Designing a minibinder against biotin carboxyl carrier protein

The target is the acetyl-CoA carboxylase biotin carboxyl carrier protein of Leuconostoc mesenteroides.

Target sequence: MRDIMDQSNQARYIVSPTIGTFYSSSDPNSAPFVAVGQKVTKSTVVGIVEAMKMMTNILADGDGVIAEILVTNGEAIEYGQKLFRLG

Starting binder, the first incumbent: QLNFPSKVKKLPDGLSEDELRDRAVDVLRELGADAKKSDLEESKRYPAAILRLDARVRLPDGFDYDFELMIAKKTKKKPARIMLAYRKVPN

All structures and outcomes here are computed, not measured, with each effect resting on how a prediction rates the interface.

1. What does Ala48Asn + Ala85Leu + Arg87Tyr do to the binder? Result: the mutant comes out behind in the prediction. On strand 4, Leu85 reaches beyond the target's Met52 to Ile19 and Ala51, but Tyr87 only grazes Met52, where arginine packed. The binder's Ser6 loses target Ile19, and Asn48 finds no steady partner. These losses may outweigh the added packing.

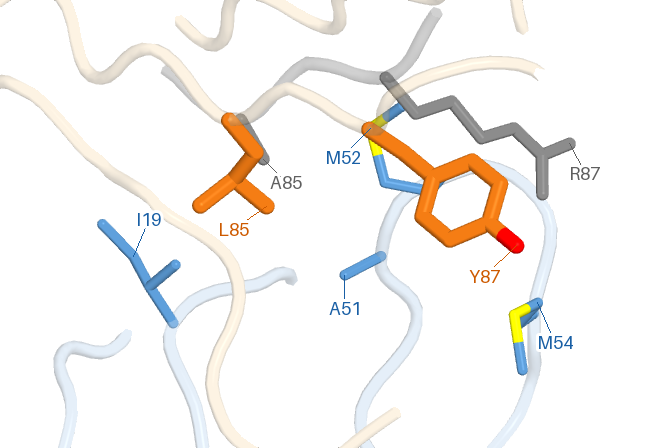
Ala85Leu and Arg87Tyr by target Ile19, Ala51, Met52 and Met54, with old side chains gray, new ones orange and target residues blue. Here and below, any dashes link polar atoms that lie close in one sampled model; the discussion ignores those that don't recur across predictions.

2. How does Asn3Pro + Lys10Arg + Ala72Val + Met83His fare? Result: it comes out far ahead and becomes the incumbent. His83, on strand 4, keeps methionine's packing on target Ile19, Ala76, Ile77 and Glu78 and adds a hydrogen bond to Glu78. Val72, on strand 3, packs on target Ala76, which alanine hardly reached. These gains plausibly outweigh contacts lost by the binder's Arg52 and Met70, though neither change is tested alone. Pro3 and Arg10 make no steady contact.

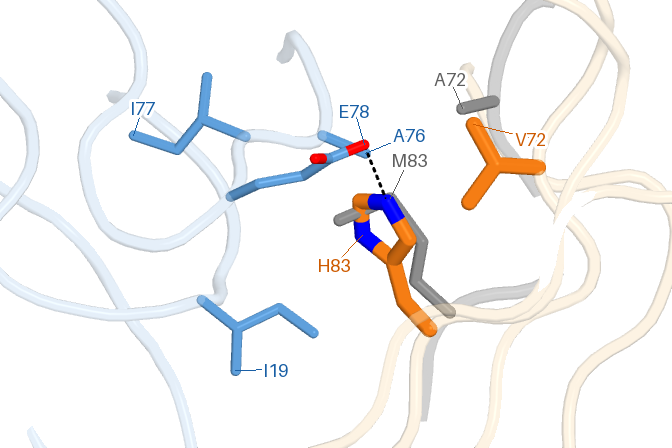
Met83His and Ala72Val with target Ile19, Ala76, Ile77 and Glu78.

3. What follows from Asp66Asn + Phe67Leu + Met70Phe + Arg81Lys? Result: the prediction puts it far behind, with no reliable placement on the target. The binder's Arg81 formed a salt bridge with target Glu78, while the other positions, all on strand 3, had little or no contact. Lysine keeps the charge but may not reproduce arginine's geometry; the strand 3 changes could also disturb the fold.

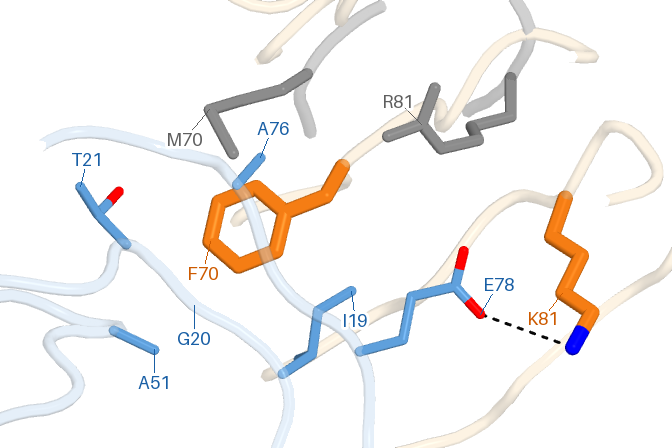
Met70Phe and Arg81Lys near target Ile19, Thr21, Ala76 and Glu78.

4. And Ser6Trp + Glu68Trp + Ala85Met? Result: this mutant falls far behind, and its binding mode is uncertain. In the incumbent, Ser6 packs on target Ile19, Ala85 packs on Met52, and Glu68 hydrogen-bonds to the backbone of Met52 and Lys53. Tryptophan cannot accept those bonds, and all the replacements are bulkier, so crowding is also possible.

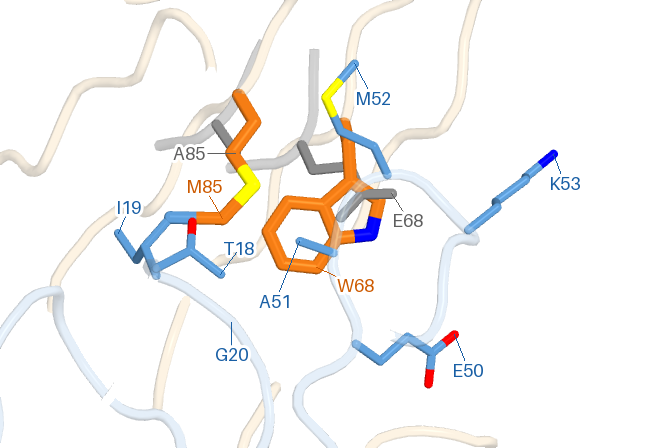
Glu68Trp and Ala85Met near target Ile19 and the stretch from Glu50 to Lys53.

5. Where does Gln1Arg + Val8Gly + Glu68Lys land? Result: far behind, without a trustworthy complex. Lysine at 68 replaces a hydrogen-bond acceptor with a positive charge near target Lys53. Glycine removes the side chain with which Val8 packed on target Glu78 and may loosen strand 1. Gln1 had only brushed target Pro17.

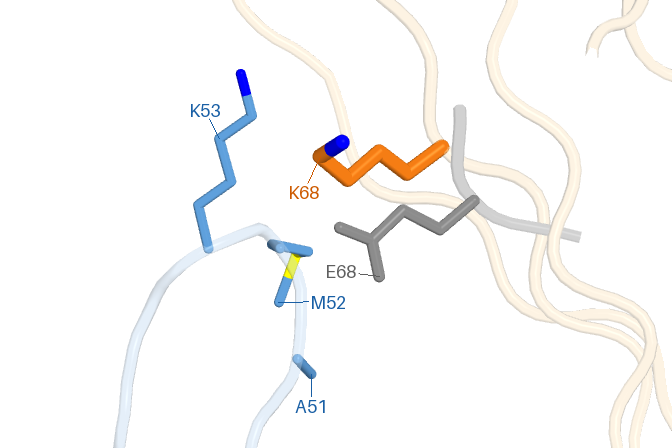
Glu68Lys beside target Ala51, Met52 and Lys53.

6. What about Phe4Arg + Lys7Tyr + Arg81Asn? Result: it trails by a wide margin, and the model cannot settle on a docking. The binder's Phe4 rested on target Thr18, Ala51 and Met52, a largely nonpolar patch that probably suits a charged group poorly. Neutral Asn81 cannot keep the salt bridge to target Glu78. Lys7 had contributed little contact.

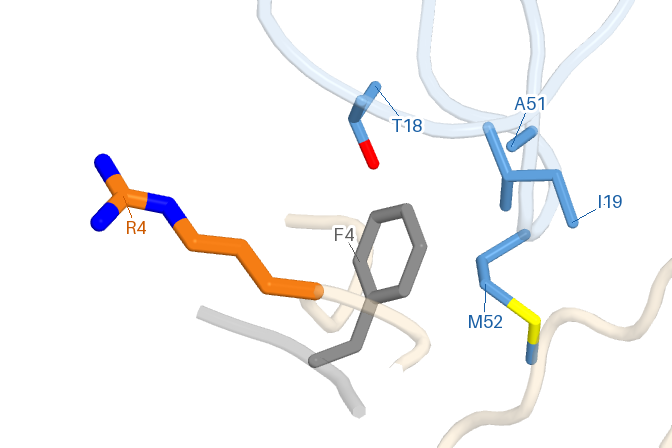
Phe4Arg, laid onto the earlier design's pose, with target Thr18, Ile19, Ala51 and Met52.

7. How does Leu2Ala + Lys78Glu + Ala85Ile compare? Result: it comes out far behind, with no dependable pose. The binder's Lys78 formed a salt bridge with target Glu78 and a hydrogen bond with Gln81, so reversing its charge likely brings repulsion. Ala2 shortens a side chain that packed on target Thr18 and Thr56, and Ile85 adds bulk next to target Met52.

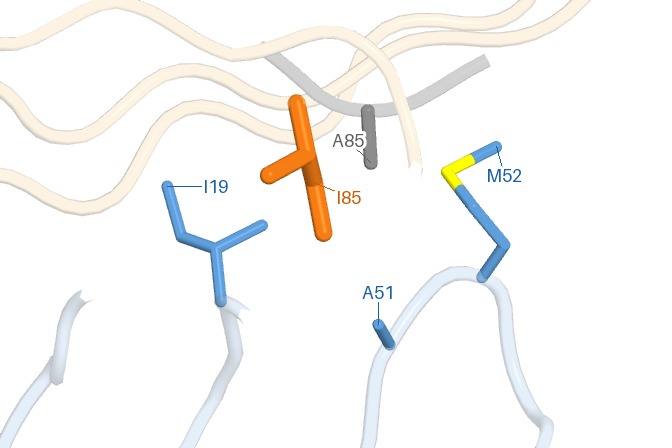
Ala85Ile with target Ile19, Ala51 and Met52.

8. What is the effect of Arg45Asn + Val72Leu + Tyr86Phe? Result: the mutant finishes behind the incumbent. Asn45, in a loop, gives up arginine's salt bridge with target Glu50, the clearest candidate for the drop. Leu72 packs on target Ala76 as valine did, and position 86 still just skims target Met52.

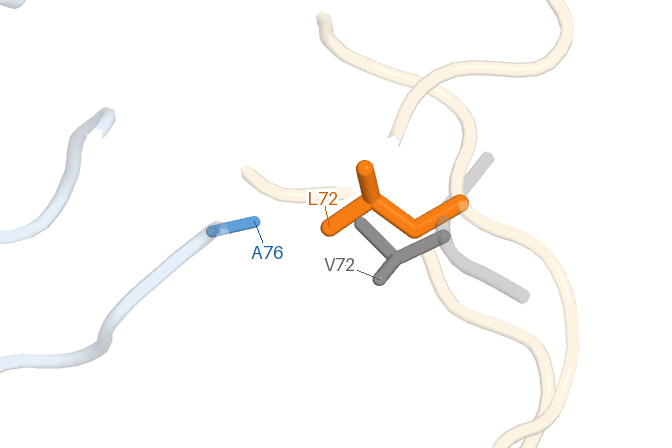
Val72Leu next to target Ala76.

9. How does the prediction treat Gln1Tyr + Phe4Ile + Ala48Leu? Result: it places the mutant far behind. Tyr1 gains packing on target Thr56 and Leu48 on Glu75, but Ile4 only grazes the patch the phenylalanine ring covered. The binder's His83 also loses its hydrogen bond to target Glu78. New contacts at the edge apparently do not replace these.

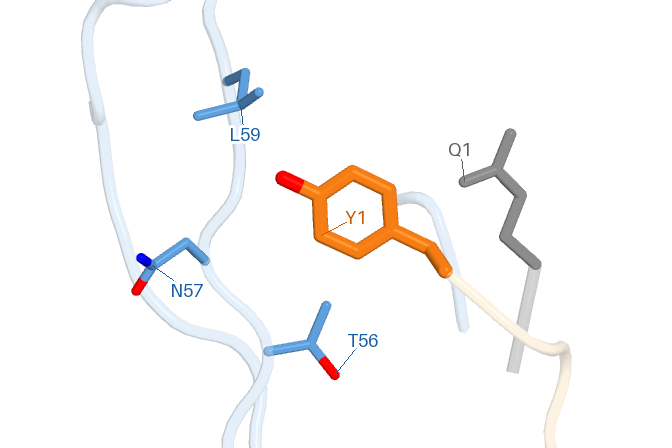
Gln1Tyr with target Thr56, Asn57 and Leu59, the old binder laid onto the new pose.

10. What comes of Phe4Tyr + Met70Gln + Arg87Met? Result: the mutant comes out ahead and takes over as incumbent. Tyr4 keeps a ring on target Ala51 and Met52, reaches Met54 and hydrogen-bonds to the backbone of Ile19. Met87 packs on target Met52 and Met54, where arginine reached only Met52; a flexible, nonpolar chain plausibly suits these methionines. Gln70 stays marginal, like its predecessor.

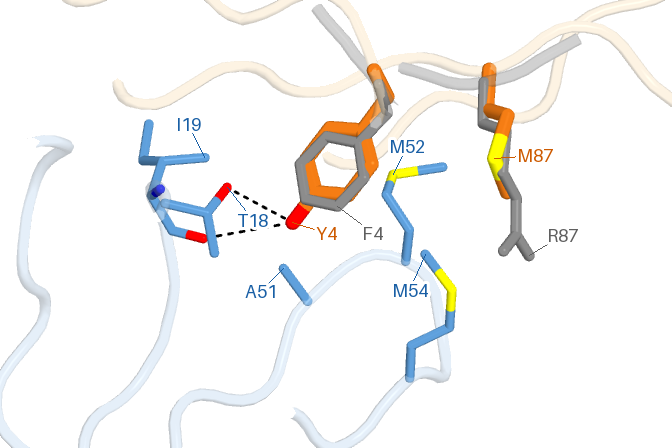
Phe4Tyr and Arg87Met with target Thr18, Ile19, Ala51, Met52 and Met54.

11. What does Leu2Lys + Arg10Lys + Tyr46His + Gln70Phe bring? Result: it lands far behind. The incumbent's Arg10 now has a salt bridge with target Glu78, which Lys10 lacks. His46 trades tyrosine's hydrogen bond and packing on target Glu50 for similar contacts with Thr21. Lys2 keeps target Tyr79 but loses Thr18, and Phe70 hardly engages. Loosening the hold on both glutamates may be the cost.

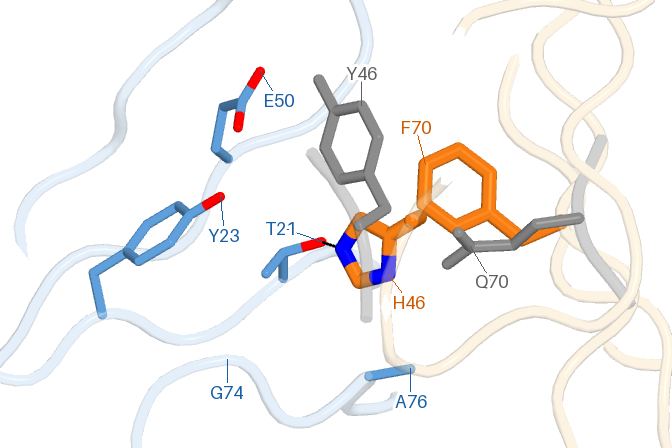
Tyr46His and Gln70Phe near target Thr21, Tyr23, Glu50 and Ala76.

12. How about Lys7Trp + Tyr46Arg + Lys78Val? Result: the prediction leaves it far behind. Arg46 packs on target Tyr23 instead of bonding to Glu50, and Val78 loses lysine's links to target Glu78 and Gln81. Trp7 remains peripheral. The binder's Arg52 gains a salt bridge with target Glu50 and Gln70 a hydrogen bond with Thr21, seemingly too little to compensate.

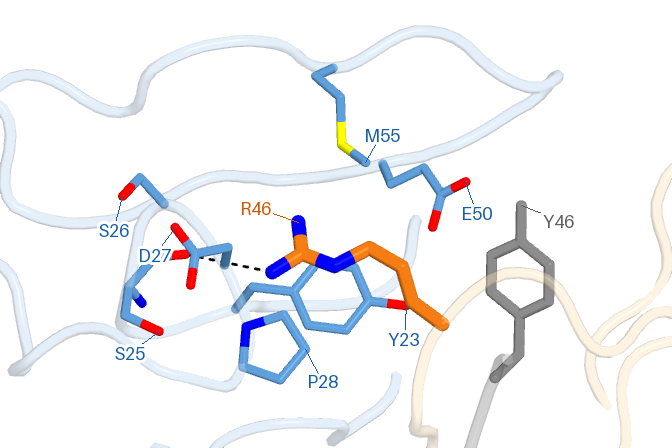
Tyr46Arg near target Tyr23, Pro28 and Glu50, the old binder laid onto the new pose.

13. Where does Leu2Val + Leu84Ile + Ala85Leu stand? Result: far behind the incumbent. Leu85 again spreads onto target Ile19 and Ala51, and the binder's Asp54 gains a salt bridge with target Lys53. But Val2 loses its hold, Tyr4 leaves target Met54, and Arg10 and Arg45 lose their salt bridges. Ile84 changes little. Extra bulk at 85 may shift the binder, although it is never tested alone.

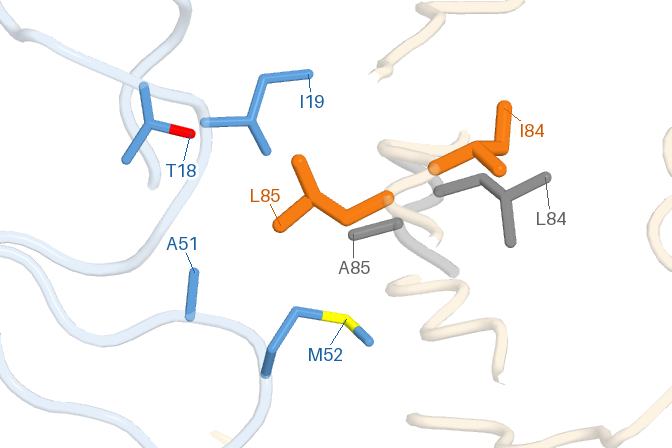
Ala85Leu and Leu84Ile with target Thr18, Ile19, Ala51 and Met52.

14. What happens with Asp54Leu + Val57Tyr + Asp66Thr? Result: this mutant comes out ahead and is the new incumbent. On strand 2, Leu54 packs on target Met52 and Lys53, where aspartate had no steady contact. Thr66 turns a glancing touch on Met52 into packing, while Tyr57 stays off the interface. Surrounding Met52 with uncharged side chains seems to outweigh losing Arg10's salt bridge and having the binder's Arg52 near the like-charged target Lys53.

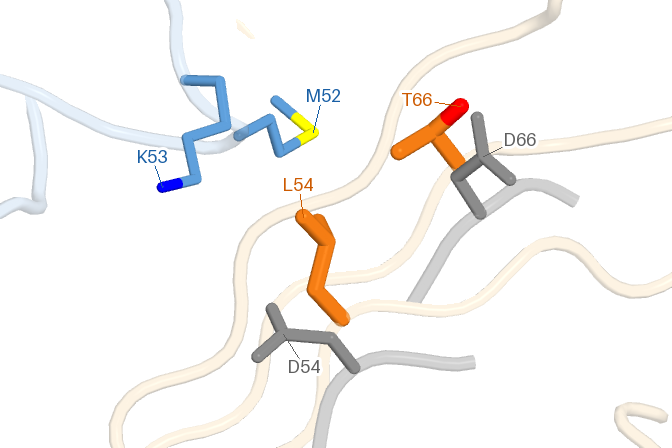
Asp54Leu and Asp66Thr beside target Met52 and Lys53.

15. How does Tyr4Phe + Lys78Glu + His83Arg perform? Result: it drops far behind. Arg83 forms a salt bridge with target Glu78 and hydrogen bonds to the backbone of Gly20 and Ile77. However, Phe4 lacks the hydroxyl that bonded to target Ile19, and the binder's new Glu78 loses lysine's contacts with target Glu78 and Gln81. Those losses may mask any benefit of arginine.

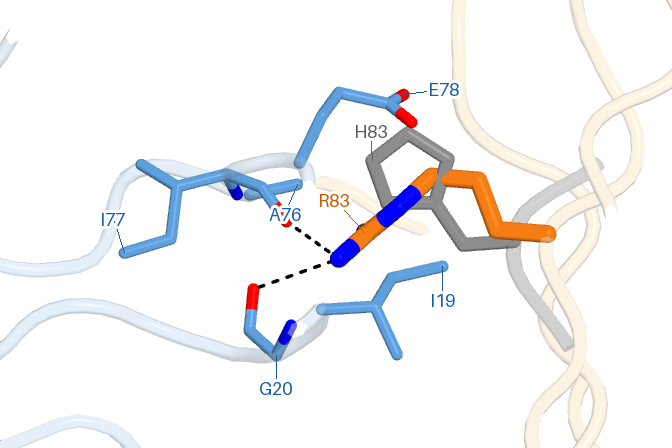
His83Arg with target Ile19, Gly20, Ala76, Ile77 and Glu78.

16. What does Leu2Val + Tyr4Arg + Pro47Ile give? Result: the mutant comes out far behind, with no credible docking. Leu2 no longer had a steady contact and Pro47 only skimmed target Gly74, so suspicion falls on losing Tyr4's ring packing and backbone bond. Replacing proline could also alter its loop.

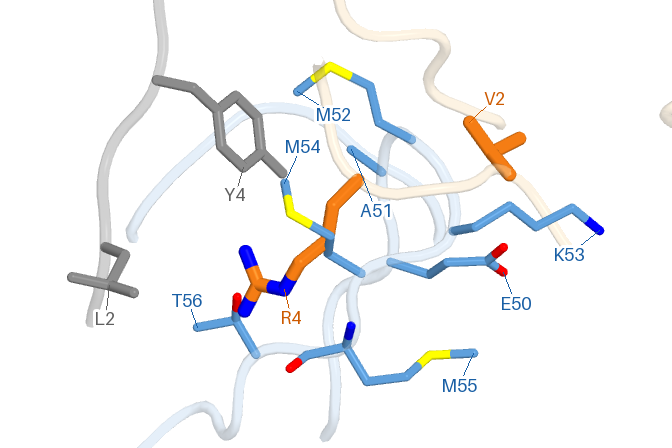
Tyr4Arg and Leu2Val, laid onto the earlier design's pose, near target Glu50 through Thr56.

The best design is mutant 14, which also carries the changes of mutants 2 and 10. It comes out far ahead of the start, with a confidently predicted interface.

Final sequence: QLPYPSKVKRLPDGLSEDELRDRAVDVLRELGADAKKSDLEESKRYPAAILRLLARYRLPDGFDYTFELQIVKKTKKKPARIHLAYMKVPN

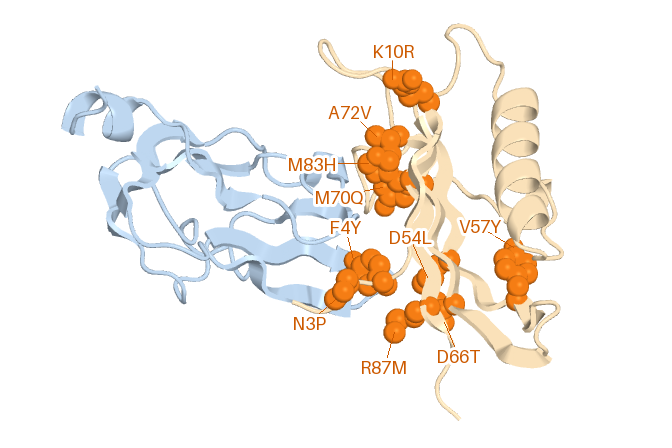
The final complex, with the target pale blue, the binder pale orange and side chains that differ from the start as orange spheres.

What does this target want? Since changes always come in groups, each preference is an inference. Around target Met52 and Met54, the predictions favor uncharged packing from the binder's Leu54, Thr66 and Met87, with a small Ala85 and an aromatic ring at position 4, preferably tyrosine for its bond to the Ile19 backbone. They favor hydrogen-bonding partners nearby: binder Glu68 for the target's Met52 backbone and Tyr46 for its Glu50. Target Glu78 is best met by the binder's positive Lys78 and Arg81 and hydrogen-bonding His83, with Val72 packing on target Ala76 and Ser6 on Ile19.

The predictions argue against a charged or nonaromatic residue at binder position 4, extra bulk at 85, replacing Glu68 or Tyr46, and removing or reversing the positive charges facing target Glu78. New contacts tend not to pay when they come at the expense of these.